The starting design is a nanobody (VHH) of 113 residues, modelled against a type II toxin-antitoxin system toxin of the RelE/ParE family from Actinomycetes, possibly a single domain of it. All structures and binding effects described here are inferred by computation, not observed in experiments.

Target sequence: MWTVADHPDAEREYAKLDAREAVAVDNAIAKLKQSGPGLPFPHSSAVKGATKLRELRPRGGRSLTRALYRRIGDVFVIGAYGPEAQHDSKGFDRACRAAEERLNQIEE

Starting nanobody, numbered sequentially rather than by an antibody scheme: QVQLQESGGGLVQPGGSLRLSCAASGTTVLSIIVGWYRQAPGKERELVASIIGRSFKVYAESVEGRFTISRDNVKNTLYLQMNSLKPEDTAMYYCRDEKTDSWGQGTQVTVSS

Computed backbone of the complex, before any changes:
Amino acid sequence: MWTVADHPDAEREYAKLDAREAVAVDNAIAKLKQSGPGLPFPHSSAVKGATKLRELRPRGGRSLTRALYRRIGDVFVIGAYGPEAQHDSKGFDRACRAAEERLNQIEE
Amino acid sequence: QVQLQESGGGLVQPGGSLRLSCAASGTTVLSIIVGWYRQAPGKERELVASIIGRSFKVYAESVEGRFTISRDNVKNTLYLQMNSLKPEDTAMYYCRDEKTDSWGQGTQVTVSS
């Protein structure tokens, strides 16, 4: 089992999810805990144009929510939750930028 | 070159406490990613707790709320306070400096009635 942790700001974003999205996210996190770096598409994919950032894709991408995460040592840290890119590309971009900033700060 | 030495293991009853220490020696300082791992007989080594950067602490679900990781940069020492110990916590405990990929030799923790 792999350890997955939320950045404190990501915890607040998680808390705003409705119950159905939260369950979908919980199931996706469980898959990440089980498979770790080996978690394949469609459940996880690299974020295009970002350094060391991946998107966790609940329900294999059918959920409107994404968790943006990075592997730091043997831990996966979720830096932000945001919308799926095709539904809200600007919201997705903001979530990616927020995740990068938060995750970079942890590693400083 | 980082040399790591764990101490503080022992035999305790369920519900007991232990404090593990990991002293780094030589000319190096513990890196920004340090942690405790454990390995029970016949099992894979698993992460128990980690400190990333200045203060971001991460715990395995099985120990959250019971264990506390900390570091003392003046003493160049990593700690693991283990409370409410359970038989399933029985393992060899290792400290690791992630940046140098350095491991200690381990300290045994045995939780048994």
């Amino acid at each position: 089992m792999w350890t997955v942790a939320d950045h404190p700001d990501a915890e607040r974003e998680y808390a705003k999810l409705d119950a159905r999205e939260a369950v979908a996210v919980d199931n996706a996190i469980a898959k990440l805990k089980q498979s770790g770096p080996g978690l394949p598409f469609p459940h996880s994919s690299a974020v295009k144009g970002a350094t060391k950032l991946r998107e966790l894709r609940p329900r294999g991408g059918r959920s409107l929510t994404r968790a943006l995460y990075r592997r730091i040592g043997d831990v996966f840290v979720i830096g932000a939750y945001g919308p799926e890119a095709q539904h809200d590309s600007k919201g997705f971009d903001r979530a990616c930028r927020a995740a990068e900033e938060r995750l970079n700060q942890i590693e400083e | 070159q980082v040399q790591l030495q764990e101490s503080g293991g022992g035999l305790v009853q369920p519900g007991g406490s232990l404090r593990l220490s990991c002293a780094a020696s030589g000319t190096t300082v513990l890196s920004i990613i340090v942690g405790w791992y454990r390995q029970a007989p016949g099992k894979e080594r698993e992460l128990v707790a980690s400190i990333i950067g200045r203060s971001f602490k991460v715990y395995a679900e099985s120990v959250e709320g019971r264990f506390t990781i900390s570091r003392d940069n003046v003493k160049n020492t990593l700690y693991l306070q283990m409370n409410s110990l359970k038989p399933e916590d029985t393992a060899m405990y290792y400290c690791r400096d992630e940046k140098t990929d350095s491991w200690g030799q381990g300290t045994q923790v045995t939780v048994s009635s």

The nanobody's CDR2 lies across a largely hydrophobic patch where the target's strands meet its C-terminal helix. Binder I52 rests against target I72 and I106, F56 against H7, V77 and I106, and V58 against T3, A5 and V75. The target's loop residue D74 accepts a hydrogen bond from framework Y37 and forms a salt bridge with R96 of CDR3, while binder E98 sits nearby against G73. Framework E61 forms a salt bridge with target K33. All mutations below are in the binder.

## Variant 1: CDR1 and beyond

The first variant is I32Y+I33F+F56Y+E98N. In CDR1, I32 and I33 only graze target E107 and I72, whereas F56 engages H7, V77 and I106, and E98 meets G73. The combination is predicted to diminish binding sharply. No reliable binding position emerges, and although the added aromatic bulk may crowd the interface, no single mutation can be blamed.

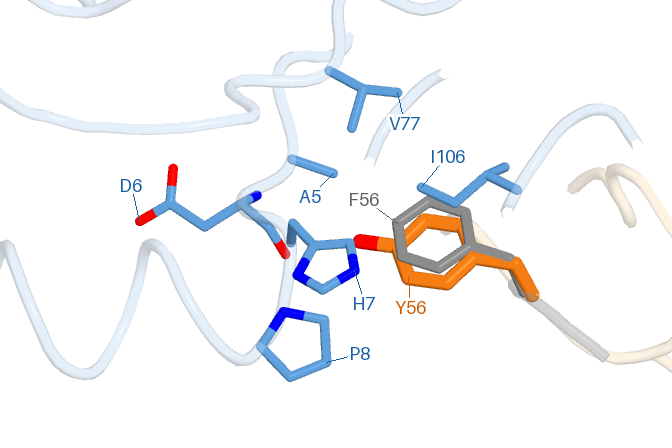
F56Y near target H7, V77 and I106, with the variant laid onto the earlier pose; close-ups show old side chains in gray, new ones in orange and target residues in blue. In every panel, a dashed line is a polar contact in that particular model; some don't hold up in repeat predictions, and the text doesn't count them.

## Variant 2: Moving charges

G53R+Y59I+R96S+E98R alters two residues on the fringe, G53 by target I106 and E108 and Y59 by T3, along with the CDR3 pair beside D74. Predicted binding falls far below that of the starting design, and the model cannot place the nanobody with confidence. Serine cannot reproduce R96's salt bridge, which is one plausible cost among several.

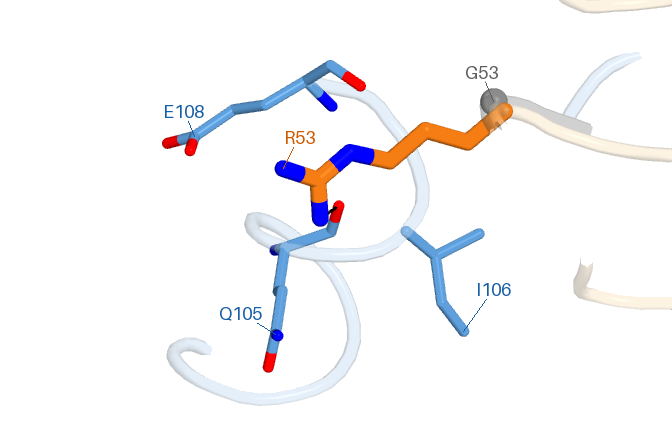
G53R with target Q105, I106 and E108.

## Variant 3: Tyrosine at 52

I52Y replaces the side chain lying against target I72 and I106. On its own, it is predicted to diminish binding greatly. The complex has no dependable arrangement, perhaps because a large ring with a polar hydroxyl fits poorly among these aliphatic residues.

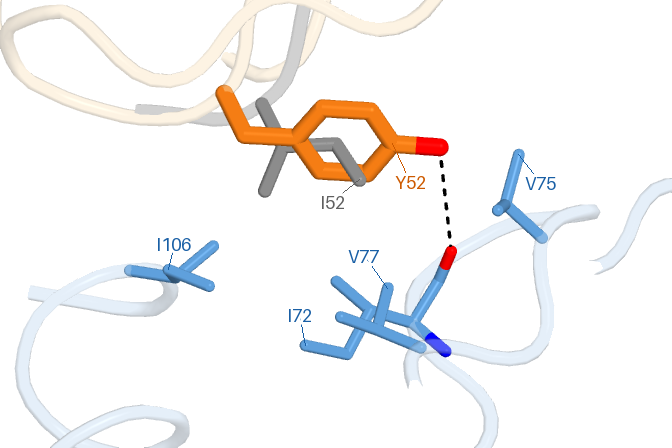
I52Y among target I72, V75, V77 and I106.

## Variant 4: Isoleucine at 58

V58I adds one carbon to the residue touching target T3, A5 and V75. The result is a steep drop in predicted binding, with no trustworthy pose. Since the chemistry hardly changes, the likely problem is limited room against the target's strands.

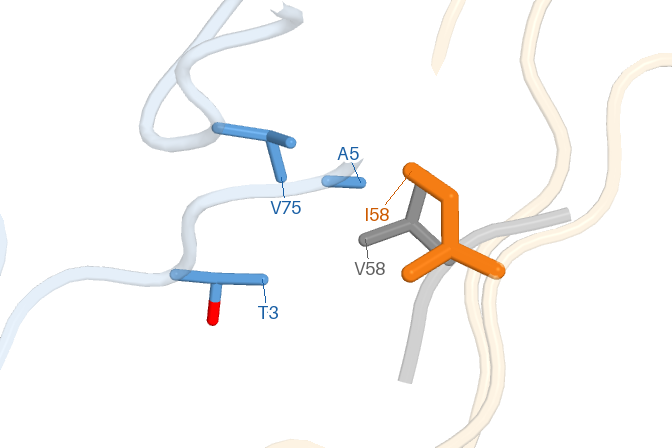
V58I beside target T3, A5 and V75.

## Variant 5: Alanine at 54

R54A shortens a CDR2 arginine that only brushes the target's terminal E108. The mutation is predicted to boost binding, and this variant becomes the running best. A54 makes no persistent contact, but F56 gains one with target A5. Removing a long, flexible side chain may let the loop settle better, outweighing any attraction to E108.

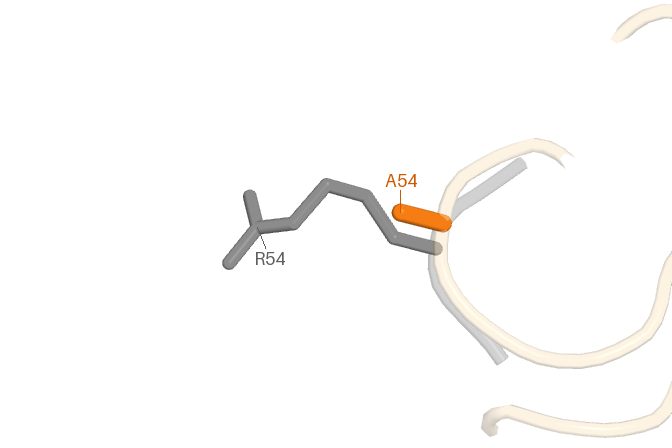
R54A, with no target residue close enough to be drawn.

## Variant 6: Aliphatic changes in CDR1 and CDR2

Next comes I32V+I33P+I52L+G53A. I32 lightly touches target E107 and E108, I33 does the same with I72 and G53 with I106, while I52 sits against I72 and I106. This set is predicted to diminish binding relative to the running best. V32 makes no lasting contact, P33 still only grazes I72, and V58 loses T3. L52 moves to V75 as A53 takes up I106, so weaker coverage of I72 may be the cost.

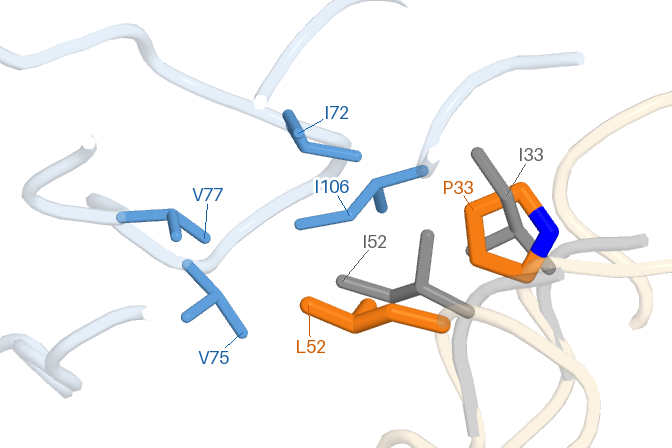
I52L and I33P with target I72, V75, V77 and I106.

## Variant 7: Changes in all three CDRs

V29S+I33P+I52L+E98H again changes I33 and I52, both near target I72. It also replaces V29, which has no regular target contact, and E98, whose negative charge lies close to target D74. Predicted binding rises, making this the new running best, with R54A retained.

P33 now nestles against I72 and G73, L52 against I72 and V75, and H98 against G73 and D74. S29 stays clear of the target, while F56 loses A5 and V58 loses T3. Relief of charge repulsion and a closer fit around I72 are both plausible reasons. Because variant 6 shares I33P and I52L, their value seems to depend on the accompanying mutations.

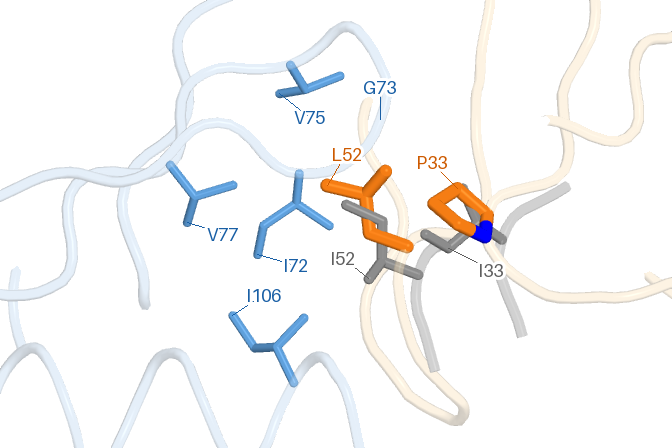
I52L and I33P with target I72, G73, V75, V77 and I106.

## Variant 8: Aromatics at 52, 58 and 96

L52F+V58Y+Y59L+R96Y changes both residues that touch target V75, as well as Y59, at the edge of T3, and R96, the partner of D74. Together they are predicted to diminish binding substantially. F52 adds a contact with I106, but Y58 trades V75 for T3, and neither L59 nor Y96 holds on to the target. P33 loses G73, and the salt bridges to D74 and K33 both disappear, probably costing more than the extra hydrophobic contact returns.

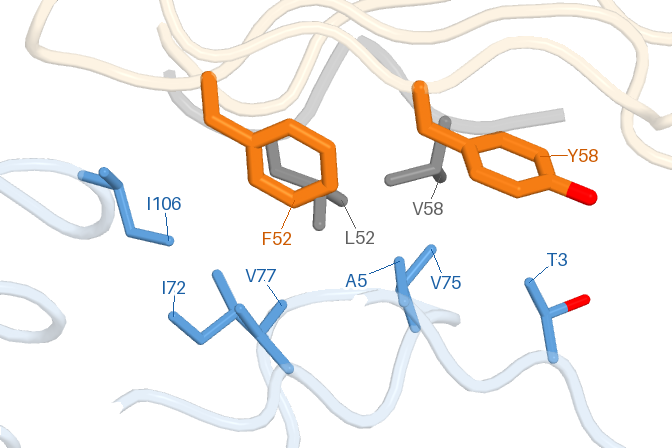
L52F and V58Y with target T3, A5, I72, V75, V77 and I106.

## Variant 9: Lysine at 98

H98K puts a positive charge where histidine lies against target G73 and D74. Binding is predicted to be much weaker than for the running best. K98 keeps G73 and forms a salt bridge with D74, but it also approaches the positively charged target R71. With both an acid and a base nearby, this spot may suit a mostly neutral side chain better than either charge.

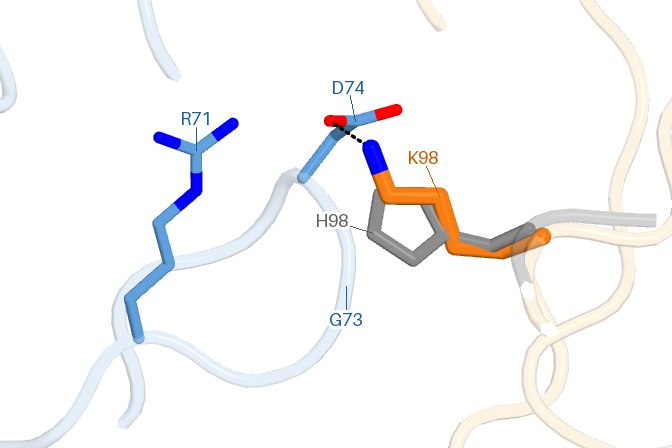
H98K with target R71, G73 and D74.

## Variant 10: Serine at 33

P33S replaces the proline resting on target I72 and G73. A large loss of predicted binding follows, and the nanobody's placement becomes uncertain. Serine offers less nonpolar surface and frees the backbone, so proline probably contributes through its fit, its rigidity or both.

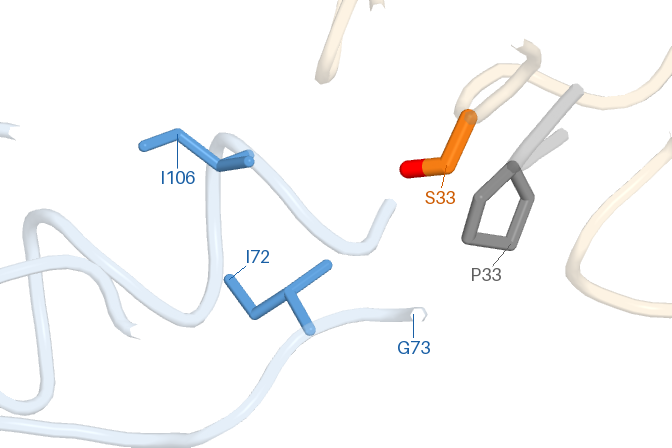
P33S near target I72, G73 and I106.

## Variant 11: Methionine and polar residues

In L52M+G53Q+F56H+H98N, the residues replaced are L52 on target I72 and V75, G53 just within reach of I106, F56 on H7, V77 and I106, and H98 on G73 and D74. The variant is predicted to diminish binding severely and yields no credible pose. More polar side chains at 53 and 56 may suit the hydrophobic patch poorly, though their effects cannot be separated from the rest.

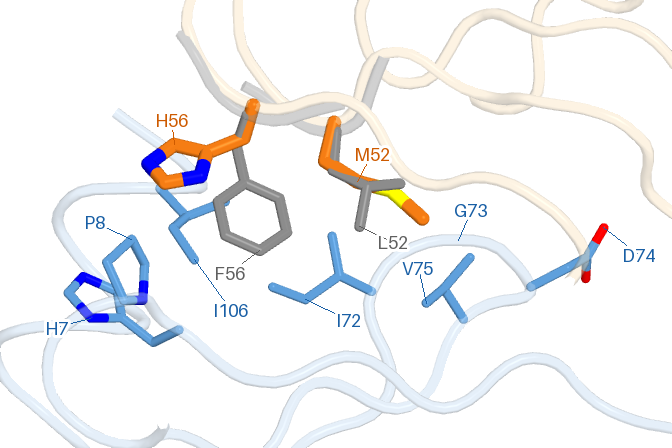
L52M and F56H, laid onto the earlier pose, near target H7, I72, V75 and I106.

## Variant 12: Lysines and aromatics

L52F+F56K+V58Y+H98K changes the CDR2 residues covering target H7, I72, V75, V77 and I106, plus the histidine at G73 and D74. Modelled binding drops far below the running best, with no settled orientation. H98K is already costly alone, and F56K would put a charge against a nonpolar surface.

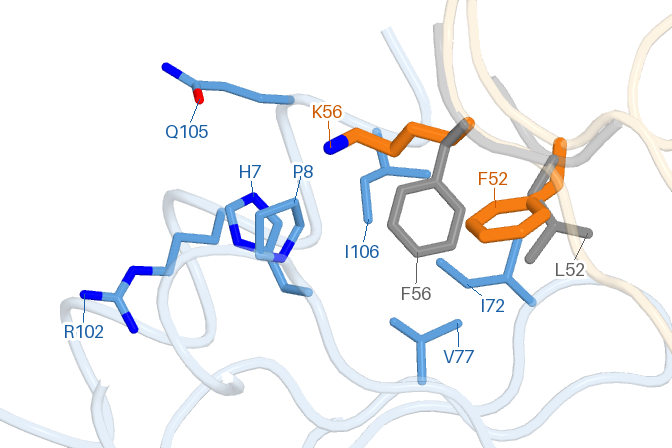
F56K and L52F, laid onto the earlier pose, near target H7, I72, V77 and I106.

## Variant 13: Around the target's G73 loop

P33I+L52T+A54S+H98Y alters P33, L52 and H98, which together cover target I72 through V75, and A54, now just touching I106. These mutations are predicted to diminish binding markedly. The model finds no convincing complex, possibly because proline is lost and the smaller, polar threonine covers I72 and V75 less well.

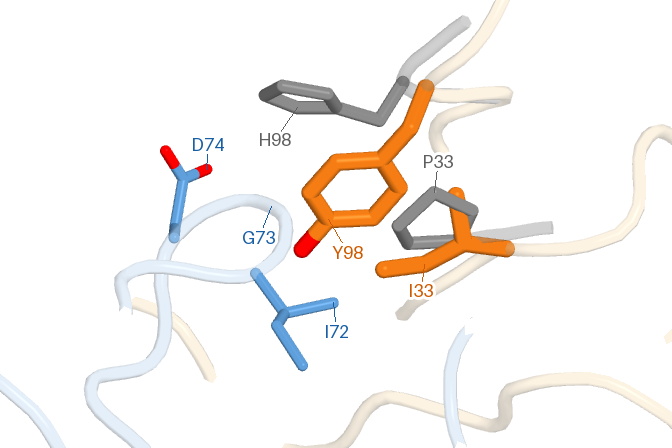
H98Y and P33I, laid onto the earlier pose, with target I72, G73 and D74.

## Variant 14: Serine at 32

I32S changes a CDR1 residue that by now makes no consistent contact with the target. It is predicted to boost binding and is carried forward into the running best. S32 does not engage the target either, but L52 gains a contact with I106. The effect appears indirect: a smaller side chain may allow the neighbouring loops to sit more favorably.

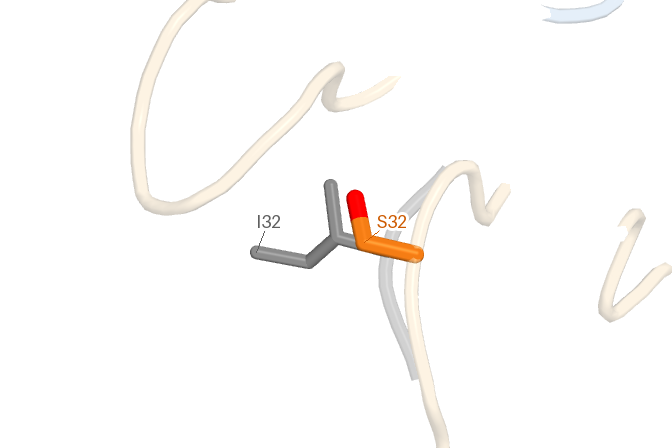
I32S, with no target residue close enough to be drawn.

## Variant 15: Aspartate at 53

G53D adds an acidic side chain where glycine skims target I106 and E107. Predicted binding suffers heavily. D53 presses against I106, while L52 loses its own contact there. A carboxylate is a poor partner for isoleucine, especially near the acidic end of the target, and the loop may also need glycine's small size or flexibility.

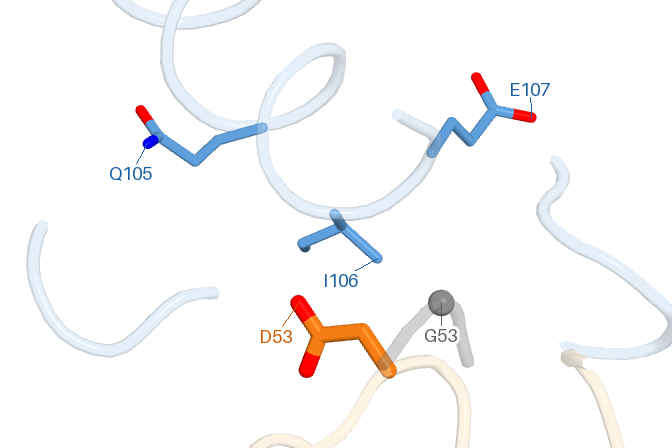
G53D with target Q105, I106 and E107.

## Variant 16: Larger rings in CDR2

L52F+A54G+F56W+R96K enlarges L52, on target I72, V75 and I106, and F56, now on V77 and I106. It also trims A54, which grazes I106 and E108, and exchanges the arginine paired with D74. The set is predicted to diminish binding by a wide margin.

F52 additionally reaches V77, and W56 spreads over A5, D6, H7 and P8. However, G54 and K96 make no stable contact, and P33 loses G73. As in variant 8, broader aromatic contact does not seem to make up for a looser hold on the target's G73 and D74 loop.

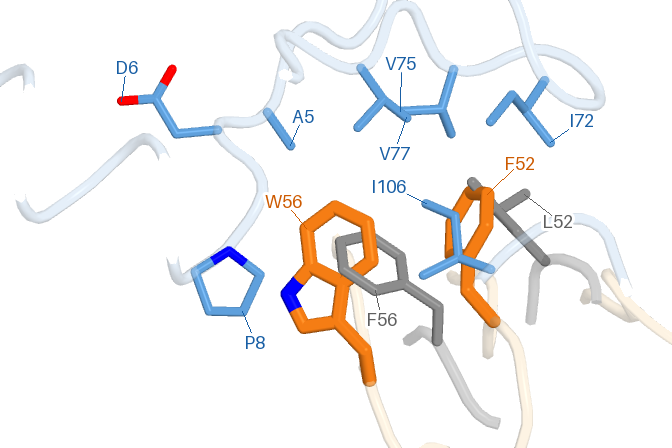
F56W and L52F with target A5, D6, P8, I72, V75, V77 and I106.

## Variant 17: Arginine at 52 with aromatic changes

P33F+L52R+F56Y+Y59F replaces P33 at target I72 and G73, L52 and F56 on the hydrophobic patch, and Y59 at the margin of T3. The prediction is for far weaker binding, without a well-defined pose. Burying arginine among I72, V75 and I106 is a likely liability, as is losing proline, but neither is isolated here.

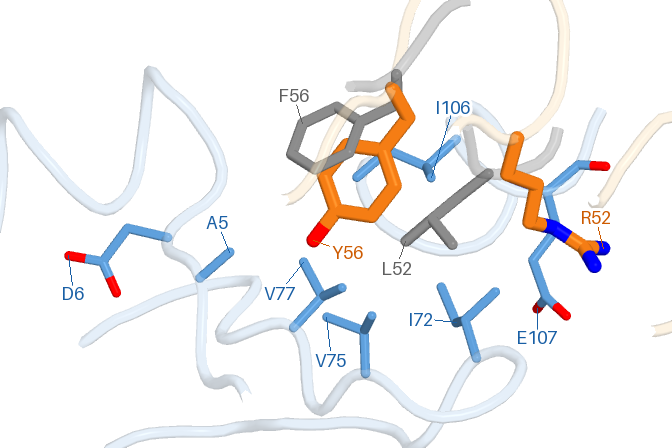
L52R and F56Y, laid onto the earlier pose, near target I72, V75, V77 and I106.

## The resulting design and the target's preferences

The best design overall is variant 14, which carries V29S+I32S+I33P+I52L+R54A+E98H. It is predicted to bind far better than the starting design, and its interface is modelled with confidence.

Final sequence: QVQLQESGGGLVQPGGSLRLSCAASGTTSLSSPVGWYRQAPGKERELVASILGASFKVYAESVEGRFTISRDNVKNTLYLQMNSLKPEDTAMYYCRDHKTDSWGQGTQVTVSS

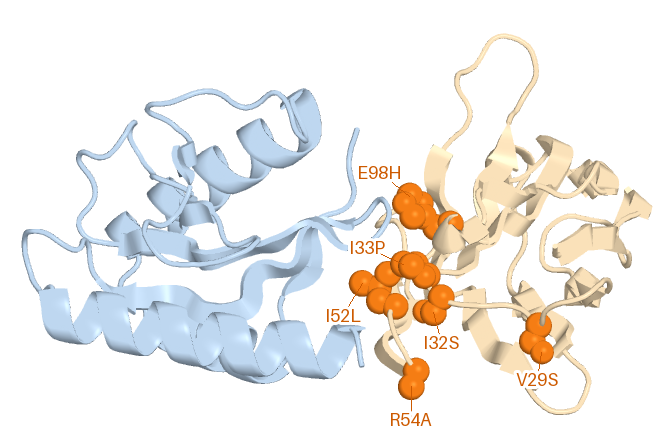
The final complex, with the target in pale blue, the binder in pale orange and side chains that differ from the start as orange spheres.

The predictions favor a closely fitted, nonpolar CDR2 over the target's I72, V75, V77 and I106. Binder L52 covers I72, V75 and I106, F56 covers V77 and I106, and V58 meets V75. Tyrosine at 52 and isoleucine at 58 each diminish predicted binding alone, and every variant that replaces F56 fares poorly, though always with other mutations present.

Around the target's G73 and D74 loop, the predictions favor proline at 33, a mostly neutral histidine at 98, and retention of Y37 and R96 as partners for D74. E61 supplies a further salt bridge to target K33. The evidence for keeping R96 comes only from combined mutations, and Y37 and E61 are never varied.

At the edges, small residues are preferred: serine at 32, glycine at 53 and alanine at 54. The changes to avoid are added bulk or charge on the hydrophobic patch, serine at 33, aspartate at 53 and lysine at 98. For this target, preserving the fit across both the patch and the loop appears to matter more than adding contacts.